On its target, a SAM-dependent methyltransferase from Campylobacterota, a 65-residue minibinder covered an exposed β-strand edge and the largely hydrophobic surface on either side of it. Computation, rather than measurement, supplied every structure and binding outcome described here.

Target sequence: MIYQDAFSPAHNPLLWTKEFFADMAKISKADTILTTYSTAAAIRLGLYENGFFIFTHSAELMRTSTVASMKMIEGFNYIDMELKKERNPTARSLRDEAFL

Starting binder sequence: SEDDVEIIEVEARMNGNIFTVTMKTKDGRTIIFLFNVPEDEDDEKIIEKYIKEAKRFVKLLLKNR

Folding the sequences together gives this model.
Amino acid sequence: MIYQDAFSPAHNPLLWTKEFFADMAKISKADTILTTYSTAAAIRLGLYENGFFIFTHSAELMRTSTVASMKMIEGFNYIDMELKKERNPTARSLRDEAFL
Amino acid sequence: SEDDVEIIEVEARMNGNIFTVTMKTKDGRTIIFLFNVPEDEDDEKIIEKYIKEAKRFVKLLLKNR
């Protein structure tokens, strides 16, 4: 197991921002699955804006979660993020500049 | 089977309030779990707790696909 401290100051490491997810997208492969317990619209938008397809997953013995992948995958409940944006047009991803 | 979802590599990284656990399974899949944790919590027990939770979650997630 390897533990590492925070990344460089080139982005705001304290927040779940679109800029942070851009870094995650750079290290993701087509078969990489990114998951989090957050279901917040702002977090899902940040992932979506970086090219991730967004899914939800809920099962017996598991918390509802967000699953993100650079490709369409089966086994999870796909979320049409364009429809979500249409239904909630004021929702925004989190941005580093909002927290300076 | 359960051996196919066996986690063989774990890397953890703290970036502000985001604790990132990157896991590789025996069959070559990579799963990244992002936790929201307090920035000043670098107690080894707390880190170990989140890695244990990430492993539990991934095994359940991949078992049921």

In the starting model, the binder's third strand paired with the target's strand through backbone hydrogen bonds to Ile33 and Thr35. On one side, binder side chains met the target's Trp16, Phe20, Met24 and Leu34. On the other, the binder's helix lay against the target's Tyr37, His57, Met62 and Phe76. Each round tested one replacement in the working design, the best binder found up to that point.

## Round 1: E53M

E53M brought a large predicted loss. Glu53, in the binder's helix, had formed a hydrogen bond with the target's Tyr37, and with methionine there the complex could not be modelled confidently. A carboxylate is a strong acceptor for a tyrosine hydroxyl, whereas methionine's sulfur is a weak one, which may explain the difference.

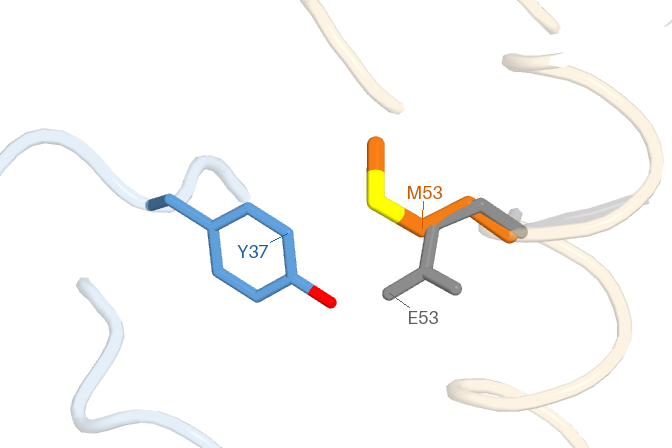
E53M overlaid on the earlier pose beside Tyr37, with the old side chain in gray, the new one in orange and the target's residues in blue. Dashes in these pictures mark polar contacts in a single prediction; the description keeps to bonds found in a majority of the models.

## Round 2: E39D

With E39D, predicted binding was essentially unchanged. Glu39, in a binder loop, had rested against the target's Leu14. Aspartate, with the same charge but one carbon fewer, made no consistent contact, so that packing apparently contributed little. The working design kept glutamate.

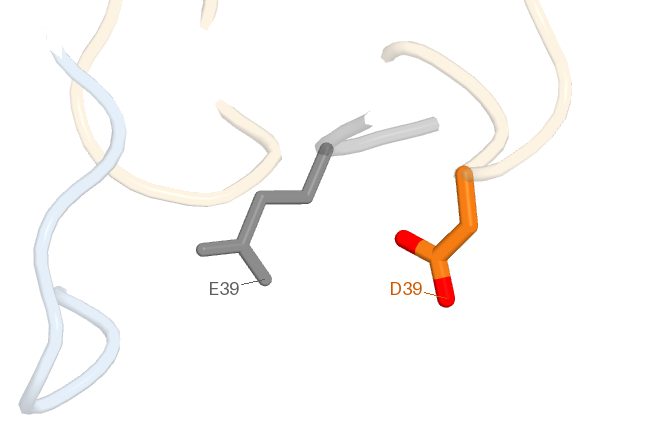
E39D, with the old binder overlaid on the new pose and no target residue near enough to show.

## Round 3: N36R

The N36R variant was a much poorer predicted binder. Asn36, on the binder's third strand, had packed against the target's Trp16, and no reliable placement emerged with arginine. Although arginine can stack on aromatic rings, its length and charge may have been hard to accommodate here.

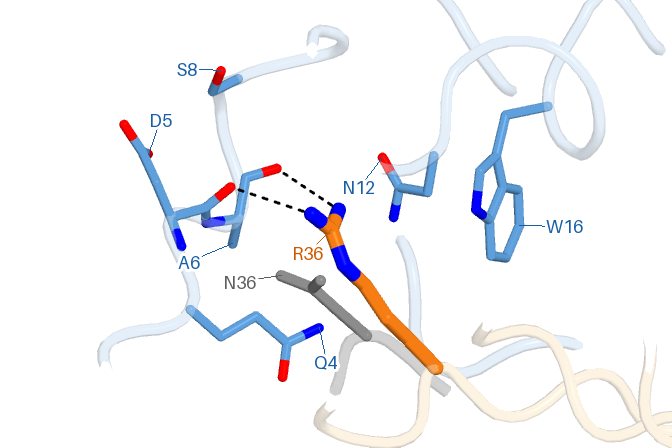
N36R among the target's Gln4, Asp5, Ala6, Ser8, Asn12 and Trp16.

## Round 4: E53K

E53K sharply reduced predicted binding and left the binder's position uncertain. Lysine reversed the charge at this helix position and could not accept a hydrogen bond from the target's Tyr37. Together with the methionine result, this suggested that a long side chain was insufficient without glutamate's carboxylate.

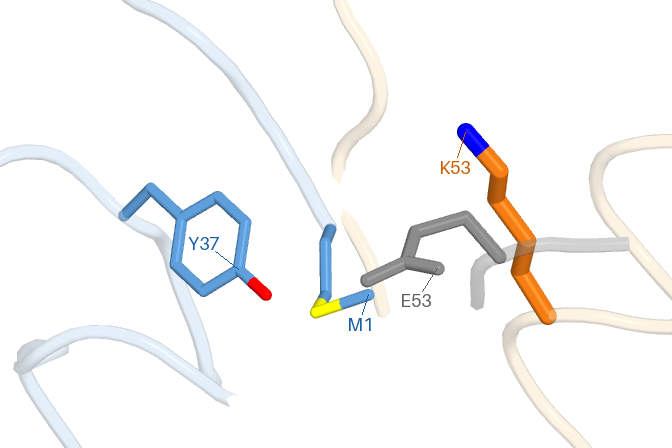
E53K near the target's Met1 and Tyr37.

## Round 5: F19W

A large predicted loss followed F19W. Neither phenylalanine nor tryptophan at this position on the binder's second strand touched the target consistently. Elsewhere, the binder's Leu61 gained contact with the target's Val67, while the binder's Phe33 lost contact with the target's Thr36. The bulkier ring may have disturbed the binder's own packing, but these small shifts did not explain so large an effect.

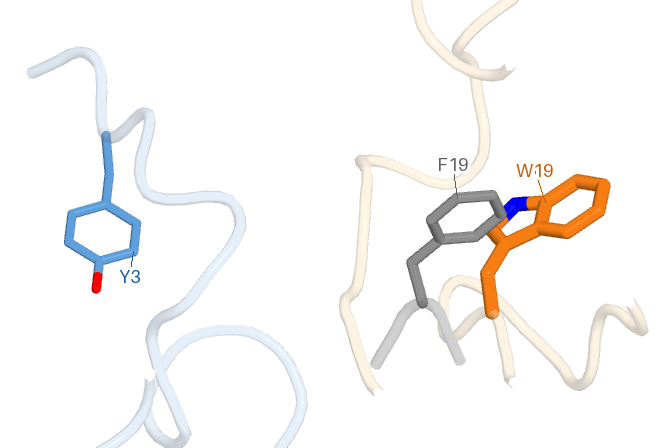
F19W with the target's Tyr3.

## Round 6: I32L

Predicted binding fell steeply with I32L. The binder's Ile32 lay at the center of the strand pairing, its backbone hydrogen-bonded to the target's Ile33 and Thr35 and its side chain against Met24, Thr32 and Leu34. The leucine variant had no dependable pose. Leucine has the same volume but lacks the branch at the β-carbon that favors a strand conformation, so shape probably mattered as well as hydrophobicity.

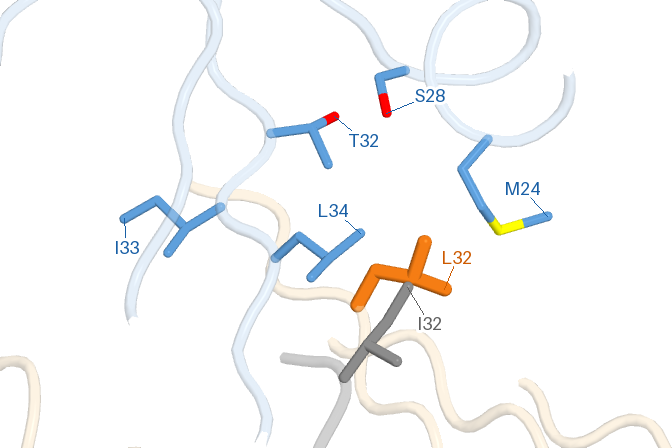
I32L beside the target's Met24, Ser28, Thr32, Ile33 and Leu34.

## Round 7: L34D

L34D made a far poorer predicted binder. Leu34, on the binder's third strand, had packed against the target's Trp16 and Leu34, while its backbone formed hydrogen bonds with Thr35 and Thr36. With aspartate, no convincing complex was found. Burying a charge among nonpolar side chains is costly, and aspartate also suits strands poorly; either could have contributed.

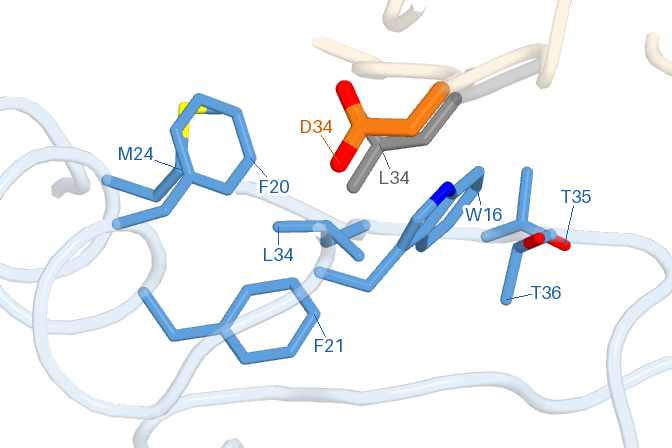
L34D overlaid on the earlier pose, near the target's Trp16, Phe20, Met24 and Leu34.

## Round 8: L34V

L34V also produced a large predicted loss, and the binder could not be placed with confidence. Valine is nonpolar and well suited to strands, but shorter than leucine. It probably could not fill the space beside the target's Trp16 and Leu34, a shortcoming that aspartate may have shared.

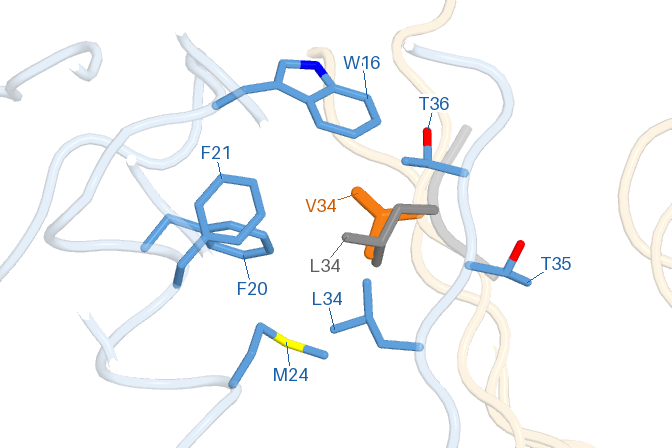
L34V overlaid on the earlier pose, with the target's Trp16, Phe20, Met24 and Leu34.

## Round 9: F33L

With F33L, predicted binding was greatly reduced. The binder's Phe33, on the opposite face of the third strand from Ile32 and Leu34, had lain across the target's Thr35, Thr36 and Tyr37. Leucine gave no trustworthy model of the complex. A flat ring may have fitted this surface in a way that a branched aliphatic group could not.

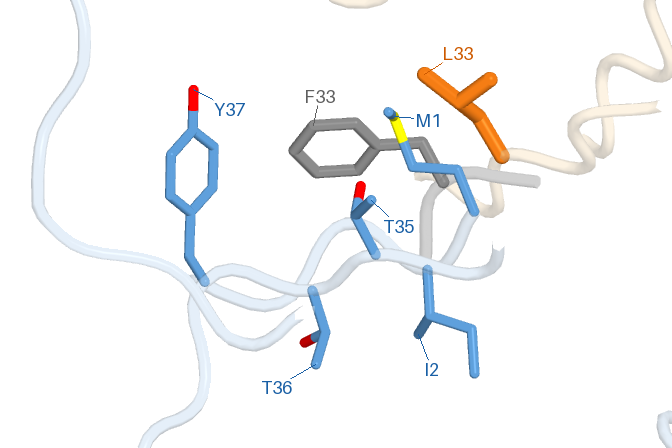
F33L near the target's Thr35, Thr36 and Tyr37.

## Round 10: I51V

I51V gave a poorer predicted binder. Ile51, in the binder's helix, had only grazed the target's Met1, and valine made no lasting contact. The binder's Leu61 also lost its packing against the target's Met62. Removing one carbon may have altered how the helix sat, with consequences farther along it.

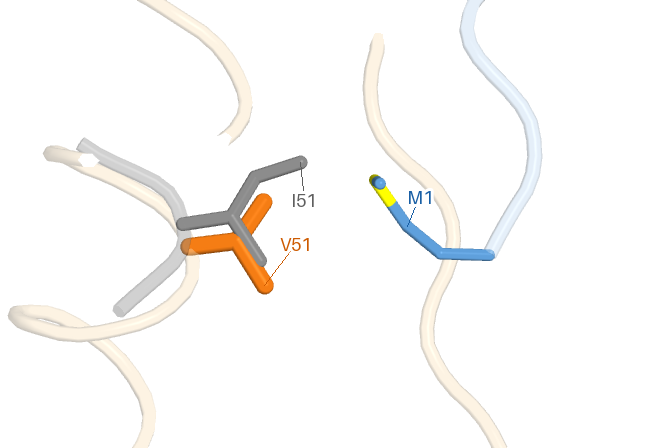
I51V beside the target's Met1.

## Round 11: N64K

The result of N64K was a large predicted loss. Asn64, in the loop after the binder's helix, had just brushed the target's Met62, and the lysine variant lacked a well-defined pose. The change added length and positive charge, but so faint an original contact offered no clear explanation.

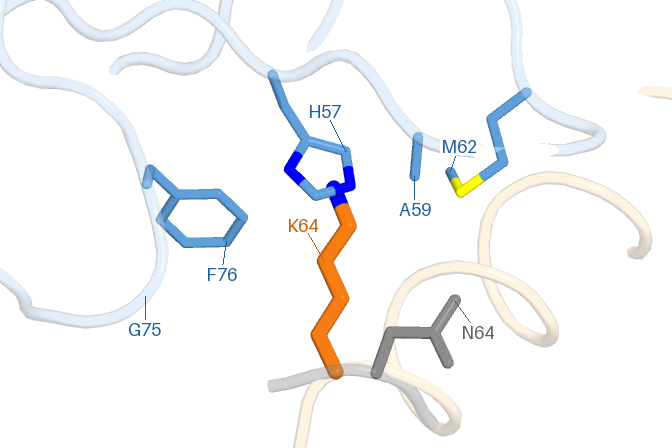
N64K overlaid on the earlier pose, near the target's His57, Met62, Gly75 and Phe76.

## Round 12: M14L

M14L lowered predicted binding markedly. Met14, on the binder's first strand, had made only glancing contact with the target's Asp5. Leucine made no persistent contact, and the binder shifted on the target. Methionine's flexible, unbranched chain may have allowed a fit that leucine did not, though the contacts left the cause open.

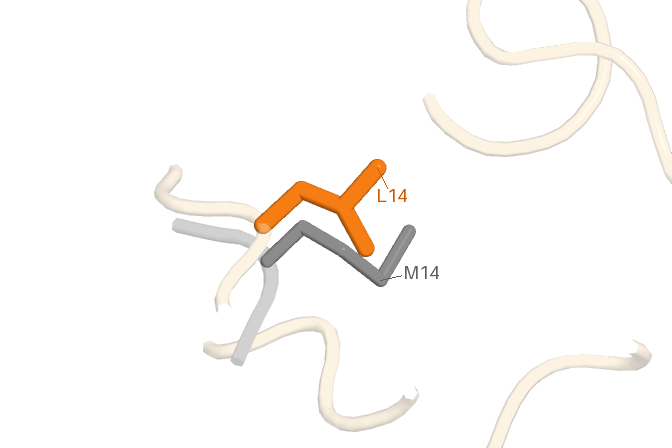
M14L, with the old binder overlaid on the new pose and no target residue close enough to draw.

## Round 13: I51M

The I51M variant was a much poorer predicted binder. Where the binder's isoleucine had lightly touched the target's Met1, methionine left the whole arrangement in doubt. Since both a shorter and a longer side chain had fared worse, isoleucine's particular shape seemed important, perhaps for packing within the binder.

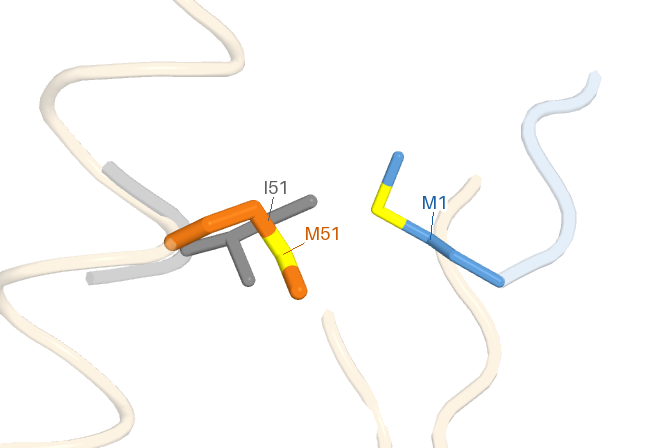
I51M overlaid on the earlier pose beside the target's Met1.

## Round 14: I32F

I32F led to a large predicted loss, with no credible binding geometry. A phenyl ring may have been too bulky for the space that the binder's Ile32 occupied against the target's Met24, Thr32 and Leu34. Like leucine, phenylalanine also lacks a β-branch, which again pointed to a need for isoleucine's shape.

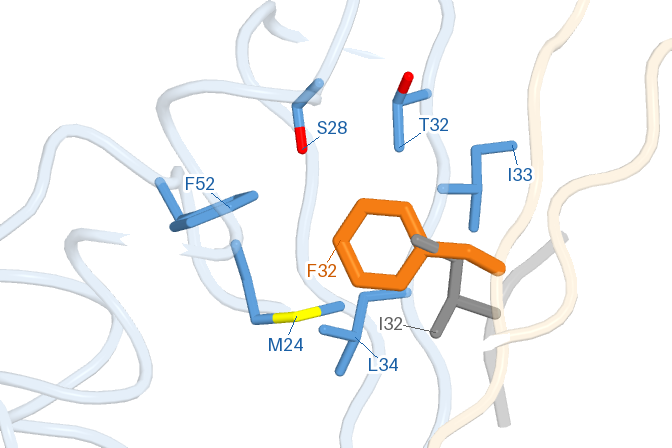
I32F among the target's Met24, Ser28, Thr32, Leu34 and Phe52.

## Round 15: T30H

Predicted binding was strongly reduced by T30H. The binder's Thr30 had held one end of the strand pairing, packing against the target's Thr32 and sharing a backbone hydrogen bond with its Ile33. The histidine variant could not be positioned reliably. Exchanging a small, β-branched residue for a ring may have unsettled this end of the strand.

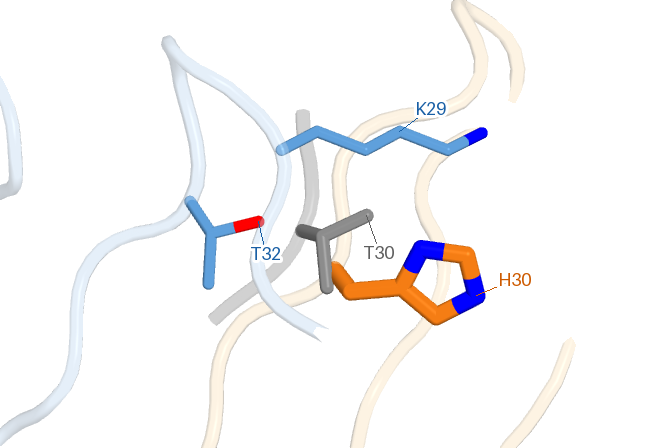
T30H near the target's Lys29 and Thr32.

## Round 16: F33H

F33H produced a predicted gain. Like phenylalanine, the binder's His33 packed against the target's Thr35, Thr36 and Tyr37, but it added hydrogen bonds to both the side chain and the backbone of Thr35. The binder's Leu34 meanwhile lost contact with the target's Leu34. Histidine apparently preserved the flat ring that leucine had lacked, while offering nitrogens suited to this partly polar surface. The variant became the working design.

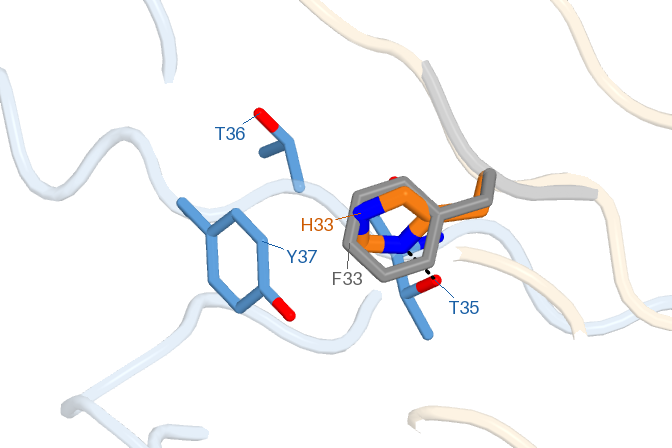
F33H against the target's Thr35, Thr36 and Tyr37.

## Round 17: I31V

Adding I31V improved predicted binding. Ile31, on the binder's third strand, had only skimmed the target's Ile33 and Thr35, whereas valine packed against Ile33. The binder's Glu53 gained packing against the target's Tyr37, and the binder's Lys24 no longer lay close to the like charge of the target's Lys29. The smaller residue, still β-branched, may have let the paired strands settle more closely. Val31 joined His33 in the working design.

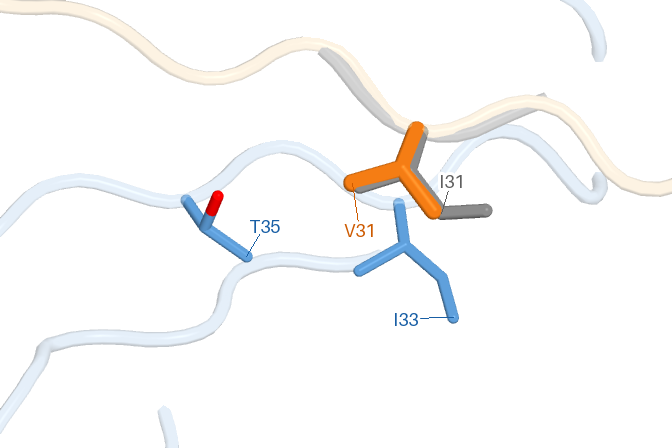
I31V beside the target's Ile33 and Thr35.

## Round 18: N36A

N36A left predicted binding about the same. In the working design, the binder's Asn36 both packed against the target's Trp16 and formed a hydrogen bond with it; alanine retained only the packing. The hydrogen bond therefore seemed dispensable, and the contrast with arginine suggested a preference for a small, neutral residue. Asparagine was retained.

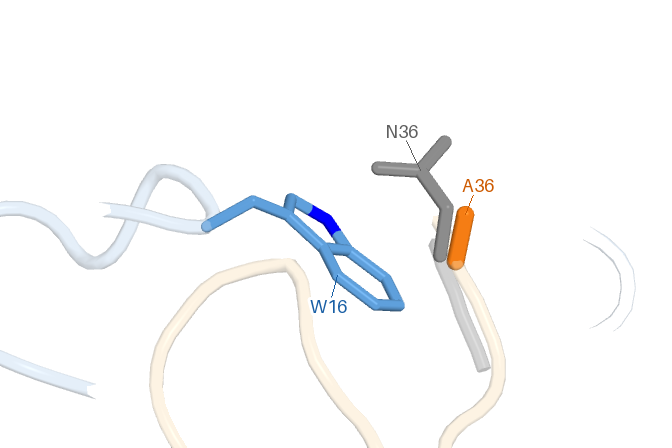
N36A next to the target's Trp16.

## Round 19: L61R

L61R caused a large predicted loss. Leu61, near the end of the binder's helix, had nestled among the target's His57, Met62 and Phe76, and with arginine no stable picture of the complex emerged. This mostly nonpolar site probably offered too little room or compensation for a long, charged side chain.

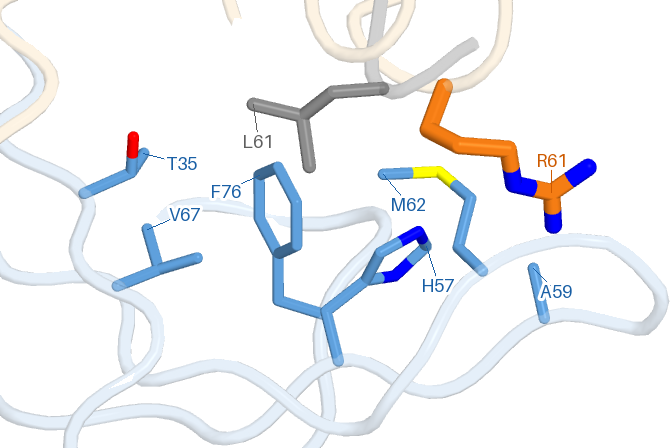
L61R among the target's His57, Met62, Val67 and Phe76.

## The final design

The best design overall carried I31V+F33H and was a much better predicted binder than the starting design, with a confidently modelled interface.

Final binder sequence: SEDDVEIIEVEARMNGNIFTVTMKTKDGRTVIHLFNVPEDEDDEKIIEKYIKEAKRFVKLLLKNR

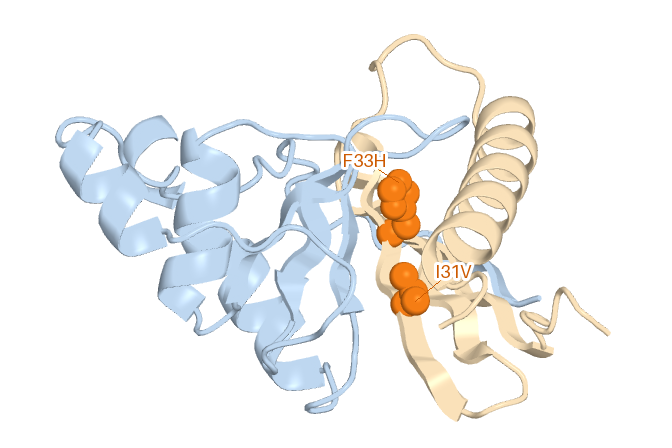
The whole final complex, with the target in pale blue, the binder in pale orange and the side chains changed by I31V+F33H as orange spheres.

The predictions favored a binder whose residues 30 to 34 paired with the target's exposed strand and whose side chains fitted closely on both faces. On one face, the preferred binder residues were a small threonine at 30, isoleucine at 32 against the target's Met24, and leucine at 34 against the target's Trp16, Phe20 and Leu34. On the other, they were a compact valine at 31 against the target's Ile33 and a hydrogen-bonding ring, histidine, at 33 beside the target's Thr35.

In the binder's helix, the models favored a carboxylate at 53 for the target's Tyr37 and leucine at 61 for the site formed by the target's His57, Met62 and Phe76. The binder's Phe57 and Leu60 also packed against Met62, although neither was varied. Binder position 36 accepted asparagine or alanine, and position 39 either acidic residue.

The predictions argued against positive charge at binder positions 36, 53, 61 and 64, an acid or a shorter side chain at 34, bulky rings at 30 and 32, and loss of the ring at 33. They also favored leaving the binder's Met14, Phe19 and Ile51 alone, since even conservative replacements there reduced predicted binding despite little direct contact in the starting model.